# Shaping an antibody Fv against a MarR family regulator

The starting design is an antibody Fv set against a helical face of a MarR family transcriptional regulator from Actinomycetes.

Target: MLAVRTLARVSRVLERSTAELNLAHYRVLSAIAGGDARASRVAQRLALGRPAISAAVDALTKRGLVVRSDVDGDQRATALSLTPLGERLLAETEAEMVARVGALAGRTPDPEQVLRVLGWLGPAIDELVAEHLASR

Starting design: VH: EVQLQQSGAELVRPGALVKLSCKASGFIFKFRIIHWVKQRPEQGLELIGWINPYNGKSIYDPKFQDKASITADTSSNTAYLQLSSLTSEDTAVYYCARREIGYLDYWGQGTTLTVSS VL: DIKMTQSPSSMSASLGESVTITCKASRDITFGFSWYQQKPWKSPKTLIYYAKNLMDGVPSRFSGSGSGQDYSLTISSLESDDTATYYCLQSSLGSSTFGSGTKLELK

Folding the sequences together gives this model.
Amino acid sequence: MLAVRTLARVSRVLERSTAELNLAHYRVLSAIAGGDARASRVAQRLALGRPAISAAVDALTKRGLVVRSDVDGDQRATALSLTPLGERLLAETEAEMVARVGALAGRTPDPEQVLRVLGWLGPAIDELVAEHLASR
Amino acid sequence: EVQLQQSGAELVRPGALVKLSCKASGFIFKFRIIHWVKQRPEQGLELIGWINPYNGKSIYDPKFQDKASITADTSSNTAYLQLSSLTSEDTAVYYCARREIGYLDYWGQGTTLTVSS
Amino acid sequence: DIKMTQSPSSMSASLGESVTITCKASRDITFGFSWYQQKPWKSPKTLIYYAKNLMDGVPSRFSGSGSGQDYSLTISSLESDDTATYYCLQSSLGSSTFGSGTKLELK
């Protein structure tokens, strides 16, 4: 109850720190930067429907952050990459998110423990996402 | 008790390479962005770039893209500024500063670099 | 790329007077705007963040104002300790830019 409400509030703080790149678009850029060069793989990685990913890629392309290309002439296989502006905006957004998490932790009695506990959630989330994808 | 302690003054010849350091204490270094700022004699402040110690990513102002290399060592809580192919234009005081959200809140004492033949 | 125009470049004023330093941006600043004081041979000191908020330990005779493209720093009741160069800084995604500085001297 308190923990759930606190997590929702932390999420909103992070959304405000991503002034020019909302969290949904951040996740798409991050996936492309991490090596997911195709829209279908980005959709799978993020557990999102293809219309949602297509809309996000369209918006990011219009902003000059992402470019598309055909893979070996197959128009159904679209390759994605970040532009230099996309890479810079991703790096700035990550820097702001890291800084806000650090600032929040610094306002607690034990900042290192807060950051350590949050770190434990990452692998647990990854496992849940992997189980979801395998059950389809 | 946030502190950024910078390395001592350097006197170097043109064409050389130098590595300046900025040691942090009083905060969790890995979760704070460090900026580097240049100030030539009797001139204003210029942002060189910054580093995110969490992931090692560095971003540079275009003017410094081919001049500066910013790194961090989280085991020693130290950020570094490396300057290459030094010329008289690189004679300046170099500051490190910690980024808060939207501003720089703590500054190092500065390192004077003199490039002289 | 946001260009910052800081004025005046230098000024003189008497003890007890009030002075205003301005910074104008080429586009609206929507994230961070801050003011810094630098005395000779010293590192910069942060005075004001988010245009109006004083850093801890900064005297209340310093005040900041502005929004959008136009920002100002006012120093009321000048003291001899206020002799310094003042810089503004805009922060936005992708870049940050210092103003050129205003050197303040007492008459």

Numbering runs sequentially along each chain. Binder residues are marked VH or VL; unmarked residues are the target's.

VH I33, W50, Y54 and I59 cover the stretch from R88 to V98, while VH I28 and F31 reach L115. VH R99 forms salt bridges with E92 and E96. VL L93 rests against E20, and the VL G94 backbone hydrogen-bonds to R88.

All structures and binding effects here are computed estimates that experiments would have to confirm. Each mutant is built on and compared with the baseline, the best design so far.

## Mutant 1

Problem: What do VH N52D and VL L93E do together?

Solution: Predicted affinity falls sharply. In the baseline, VH N52 in CDR-H2 grazes E94, A95 and V98, and VL L93 in CDR-L3 meets E20. The mutant has no reliable pose, but both new acids would sit near glutamates, suggesting repulsion.

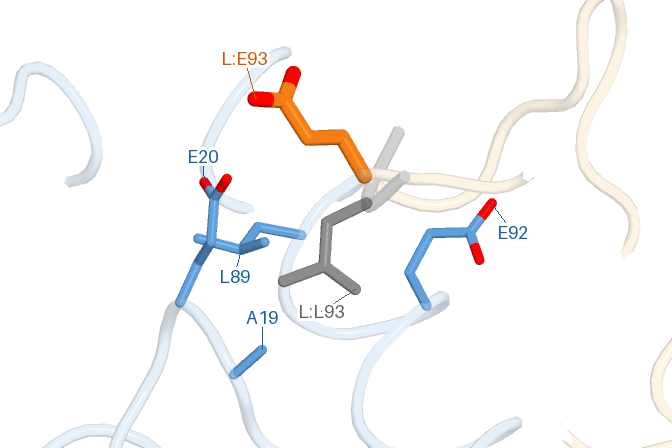
VL L93E on the baseline pose near E20 and E92, with the old side chain gray, the new orange and target residues blue. In every panel, a dashed line is a polar contact in that particular model; the text counts only contacts that most of the models share.

## Mutant 2

Problem: How does VL L93N fare?

Solution: Predicted binding is essentially unchanged, so the baseline stays. A backbone hydrogen bond to E20 replaces leucine's packing, VH I101 picks up E96, and VL F31 shifts from E96 to A19. These exchanges may cancel out.

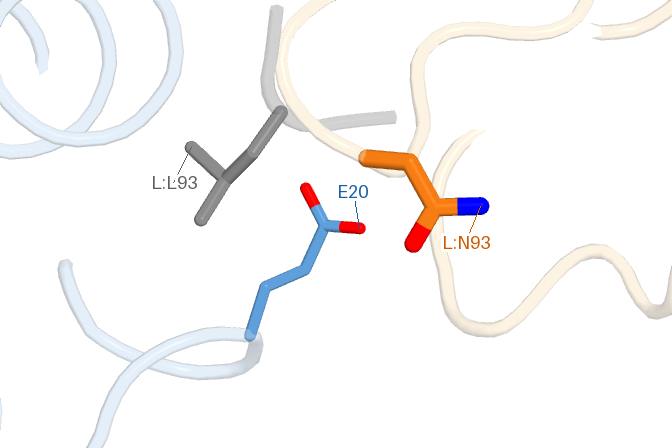
VL L93N beside E20, with the old binder overlaid on the new pose.

## Mutant 3

Problem: What if VH R99W accompanies VL L93N?

Solution: The pair is predicted to diminish binding greatly. The model finds no dependable pose. Since VL L93N alone is neutral, suspicion falls on the CDR-H3 tryptophan, which cannot replace arginine's salt bridges to E92 and E96.

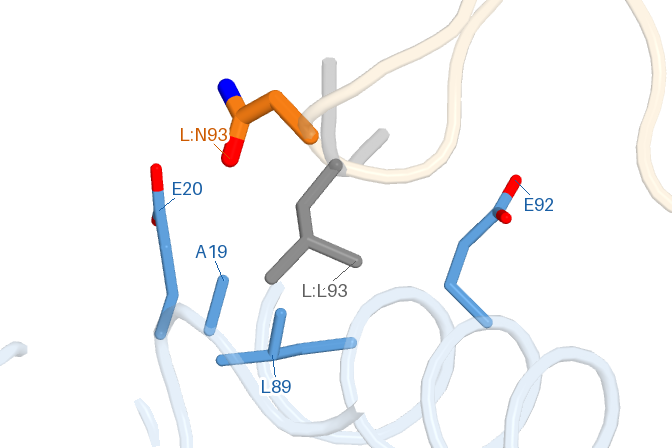
VL L93N on the baseline pose near E20 and E92.

## Mutant 4

Problem: What follows from VH I28D in CDR-H1?

Solution: This mutant is predicted to bind more weakly. Isoleucine lies against P111 and L115. Aspartate's placement is uncertain, but its charge probably suits that nonpolar patch poorly.

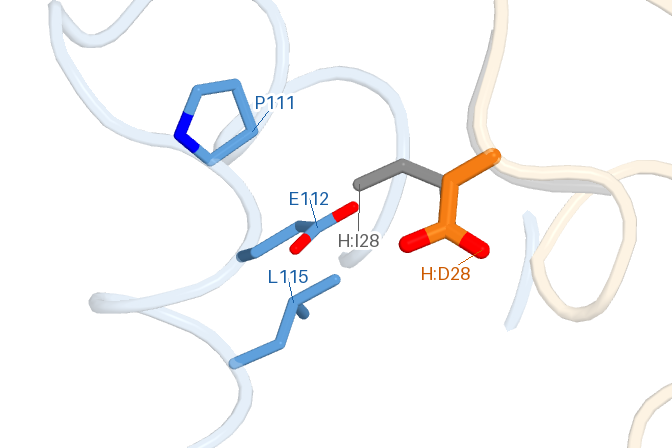
VH I28D on the baseline pose near P111, E112 and L115.

## Mutant 5

Problem: How do VH N55Q and VL L93R compare with the baseline?

Solution: The mutant is less likely to bind, by the model. The old residues brush E94 and contact E20, respectively. Arginine might seem a natural partner for E20, but no trustworthy pose emerges, leaving the loss unexplained.

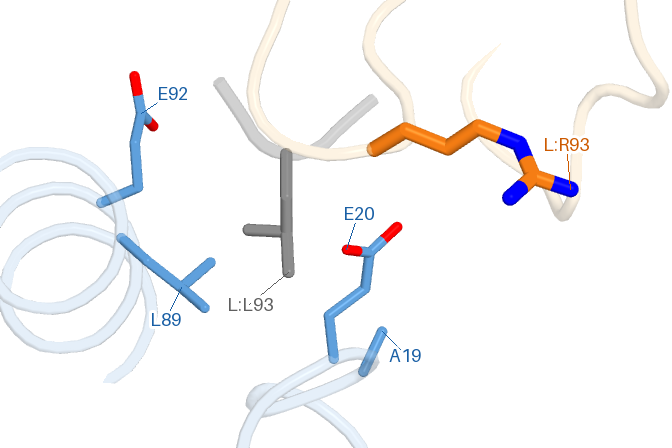
VL L93R on the baseline pose near E20 and E92.

## Mutant 6

Problem: What does VH I59T do in CDR-H2?

Solution: Predicted affinity falls steeply. Isoleucine nestles against R88 and A91. Smaller, more polar threonine plausibly loses that packing, although the model cannot place the mutant reliably.

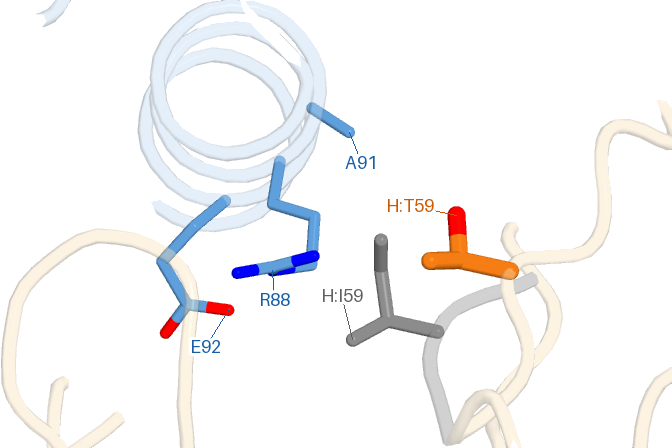
VH I59T near R88, A91 and E92.

## Mutant 7

Problem: And VH I59Y?

Solution: This swap is predicted to diminish binding, though less severely. The pose is again uncertain. A broad ring may fit poorly against R88 and A91, so shape seems to matter alongside nonpolar surface.

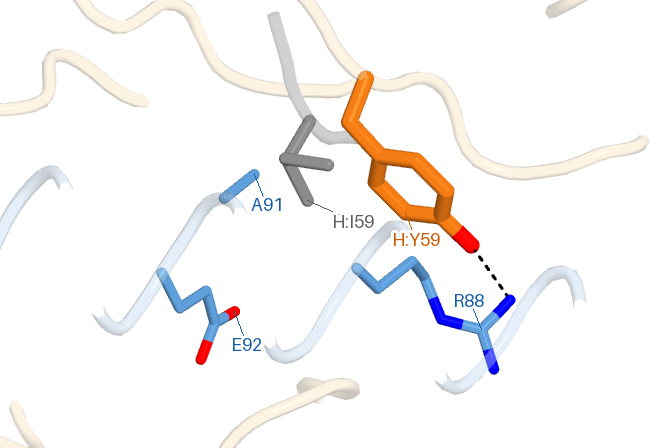
VH I59Y near R88, A91 and E92.

## Mutant 8

Problem: What comes of VH N55R with VH I59E?

Solution: By the model, binding becomes far less likely. Arginine could in principle pair with E94, and glutamate with R88, but no convincing pose supports either. Losing VH I59 may again be costly, though the swaps cannot be separated.

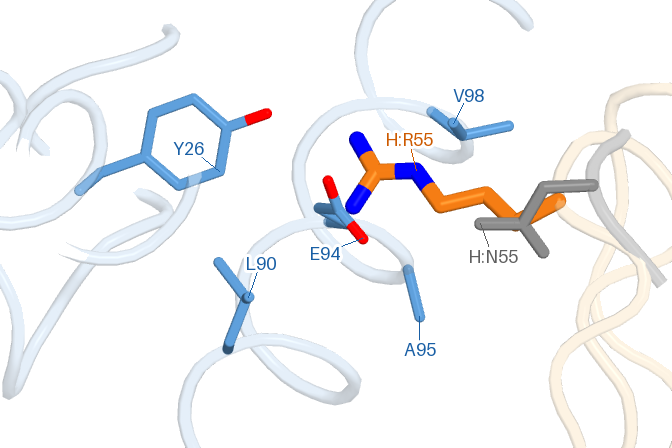
VH N55R on the baseline pose near E94, A95 and V98.

## Mutant 9

Problem: How does VH I101V in CDR-H3 fare?

Solution: Predicted affinity holds level, and the baseline stays. Isoleucine leans on the target's R100, whereas shorter valine only skims R100 and E96. That packing apparently contributes little.

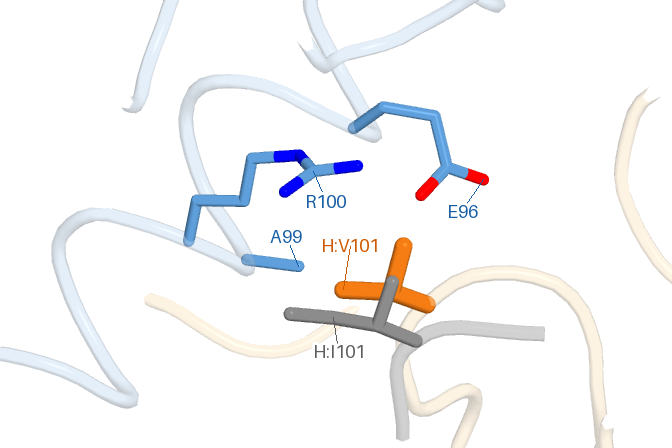
VH I101V near E96, A99 and R100.

## Mutant 10

Problem: What happens with VH F31I, VH I59T, VH E100D and VL F31Y?

Solution: The combination is predicted to bind more weakly. In the baseline, VH F31 covers V98, G102 and L115, VL F31 touches E96, and VH E100 has no lasting partner. The new contacts are unresolved. VH I59T is unfavorable alone and could account for the loss.

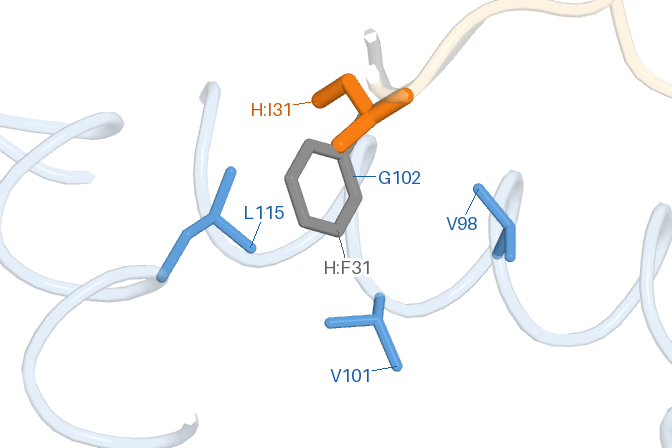
VH F31I near V98, G102 and L115.

## Mutant 11

Problem: What is the effect of VH I101K?

Solution: Predicted affinity rises, making this the new baseline. Local contacts do not explain it, since lysine brings a like charge close to R100. The benefit may lie elsewhere: VH K30 gains a salt bridge to E112 and VH N52 settles against A95. Meanwhile, VH F31 loses V98, and VH Y60 loses its backbone hydrogen bond to R88.

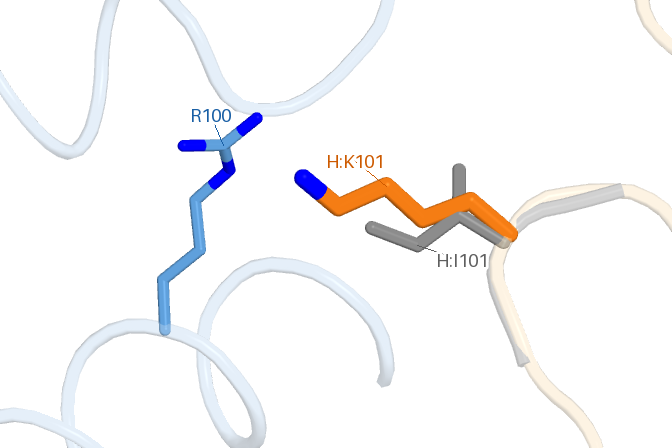
VH I101K beside R100, with the old binder overlaid on the new pose.

## Mutant 12

Problem: What do VH I33M and VL L93N do on this baseline?

Solution: Together they are predicted to boost binding, and both carry forward. Methionine in CDR-H1 retains isoleucine's contact with A95. VL N93 keeps the backbone hydrogen bond to E20 that leucine now makes, and adds hydrogen bonds to R63's side chain and backbone. These may help, but VL L93N was neutral earlier, so the gain could depend on methionine or the changed baseline.

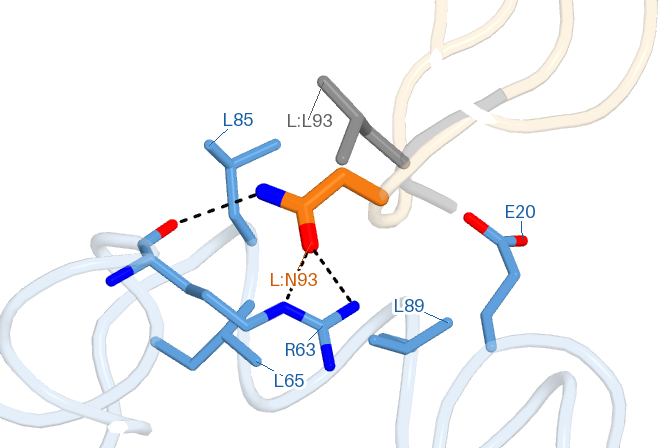
VL L93N near E20, R63 and L65.

## Mutant 13

Problem: How does VL G94H in CDR-L3 fare?

Solution: The mutant is predicted to bind much more weakly. Glycine hydrogen-bonds to R88 through its backbone. Histidine yields no credible pose, perhaps because a side chain obstructs that close approach.

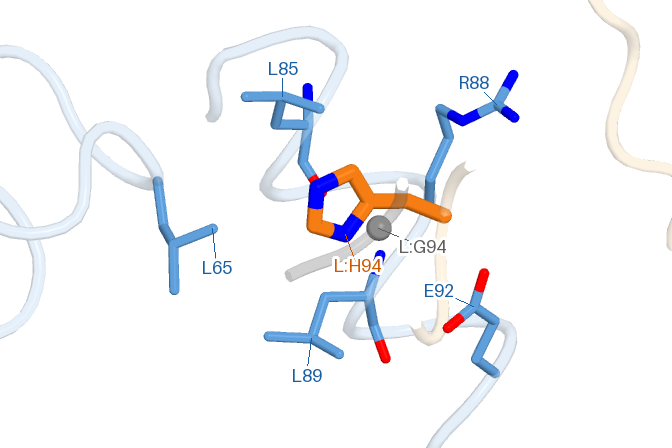
VL G94H on the baseline pose near L85, R88, L89 and E92.

## Mutant 14

Problem: What results from VH N52L, VH G102K, VL S92W and VL S96N?

Solution: Binding is more likely, by the model, and all four swaps join the baseline. VH L52 extends its contact from A95 to nonpolar V98. Where glycine had no steady partner, VH K102 lies along A19 and E20 and forms salt bridges with E20, E92 and E96. VL W92 covers E20 and R63, where serine only grazed E20, and VL N96 adds a hydrogen bond to E92.

Elsewhere, VH F31 regains V98, VH K57 leaves A91, and VH K101 trades S17 and E96 for A19. Lysine among three acids is an appealing explanation, but no swap is tested alone.

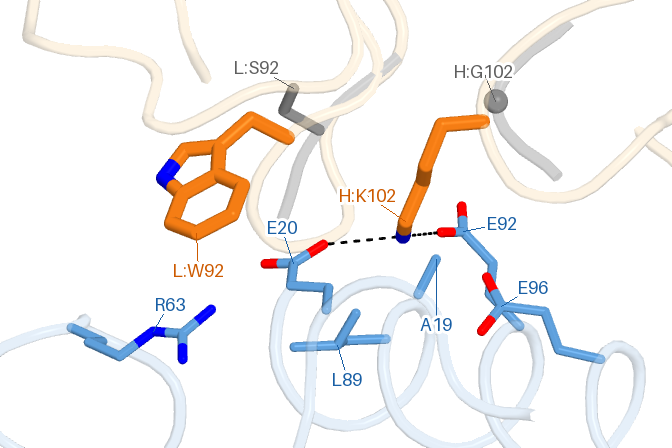
VH G102K and VL S92W near E20, R63, E92 and E96.

## Mutant 15

Problem: What about VH I28L, VH W50I, VH Y54W and VH K101Y?

Solution: Predicted affinity falls a long way. VH W50 spans A91, E92 and A95, while isoleucine reaches only E92. VH W54 keeps V98, and VH position 28 remains marginal. VH Y101 exchanges A19 for E96 and S17, hydrogen-bonding to the latter's backbone, while VH K102 loses its packing and its E96 salt bridge. Reduced helix coverage and disturbed charge pairing may both contribute.

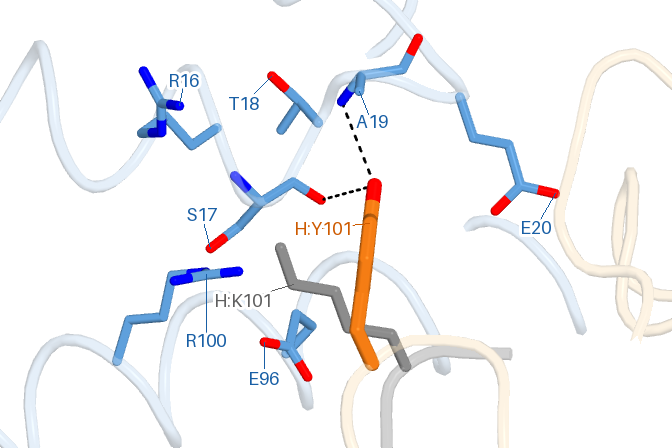
VH K101Y near S17, A19, E96 and R100.

## Mutant 16

Problem: How do VH I28V and VL G94V fare?

Solution: They are predicted to diminish binding severely. VH position 28 loses a faint touch on G102. VL V94 contacts L85, R88, L89 and E92, but the backbone hydrogen bond to R88 disappears, as do VL N93's bonds to R63. As with histidine, added bulk may displace the loop, outweighing gains such as a restored VH R99 salt bridge to E96.

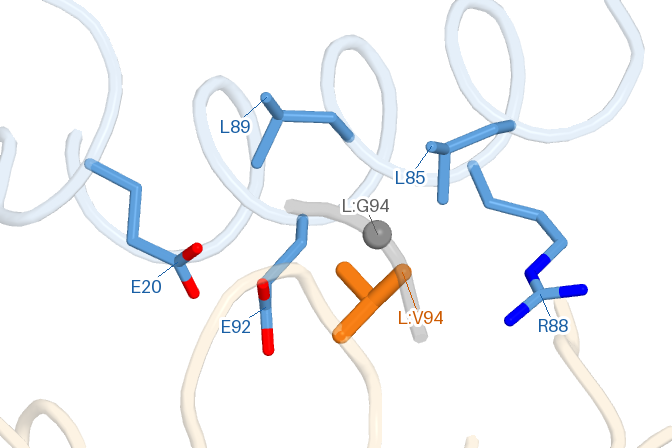
VL G94V near L85, R88, L89 and E92.

## Mutant 17

Problem: What follows from VH Y54G, VH I59M, VH R99K and VL N93P?

Solution: This mutant is predicted to bind far more weakly. VH M59 preserves the R88 and A91 contacts, and VH K99 still pairs with E92. However, VH G54 abandons V98, and VL P93 exchanges hydrogen bonds to E20 and R63 for contact with L89. VH K102 also loses its E92 salt bridge. These losses are plausible causes, though none is isolated.

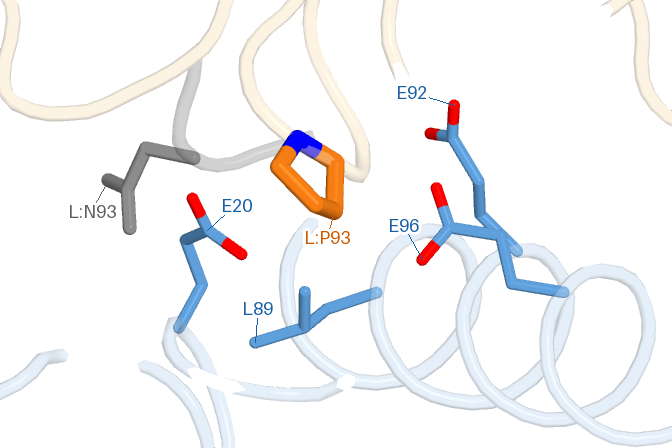
VL N93P near E20 and L89, with the old binder overlaid on the new pose.

## The resulting design

Mutant 14 is the overall best, with a confidently modelled interface and much higher predicted affinity than the start. It carries VH I33M, N52L, I101K and G102K, plus VL S92W, L93N and S96N.

Final design: VH: EVQLQQSGAELVRPGALVKLSCKASGFIFKFRMIHWVKQRPEQGLELIGWILPYNGKSIYDPKFQDKASITADTSSNTAYLQLSSLTSEDTAVYYCARREKKYLDYWGQGTTLTVSS VL: DIKMTQSPSSMSASLGESVTITCKASRDITFGFSWYQQKPWKSPKTLIYYAKNLMDGVPSRFSGSGSGQDYSLTISSLESDDTATYYCLQSWNGSNTFGSGTKLELK

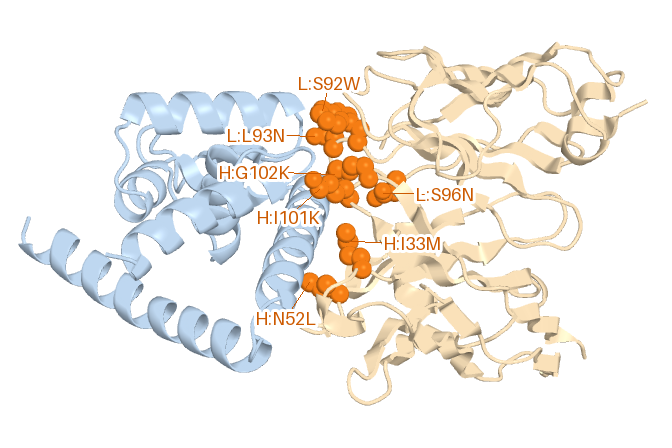
The final complex, with the target pale blue, the binder pale orange and side chains that differ from the start as orange spheres.

## What this target wants

The predictions favor nonpolar coverage of the helical face from R88 to G102: aromatics at VH 31, 50 and 54, methionine at VH 33, leucine at VH 52 and isoleucine at VH 59. Of these, only VH 59 is tested alone.

They favor positive charge toward the acids, with VH R99 and K102 serving the E20, E92 and E96 cluster and VH K30 meeting E112. Lysine is also preferred at VH 101, for less obvious reasons. In CDR-L3, the favored arrangement puts VL W92 against E20 and R63, hydrogen-bonding asparagines at VL 93 and 96, and glycine at VL 94 beside R88.

The predictions argue against bulk at VL 94, threonine or tyrosine at VH 59 and aspartate at VH 28. More tentatively, they discourage new acids near the target's glutamates and removing the positive charge at VH 99.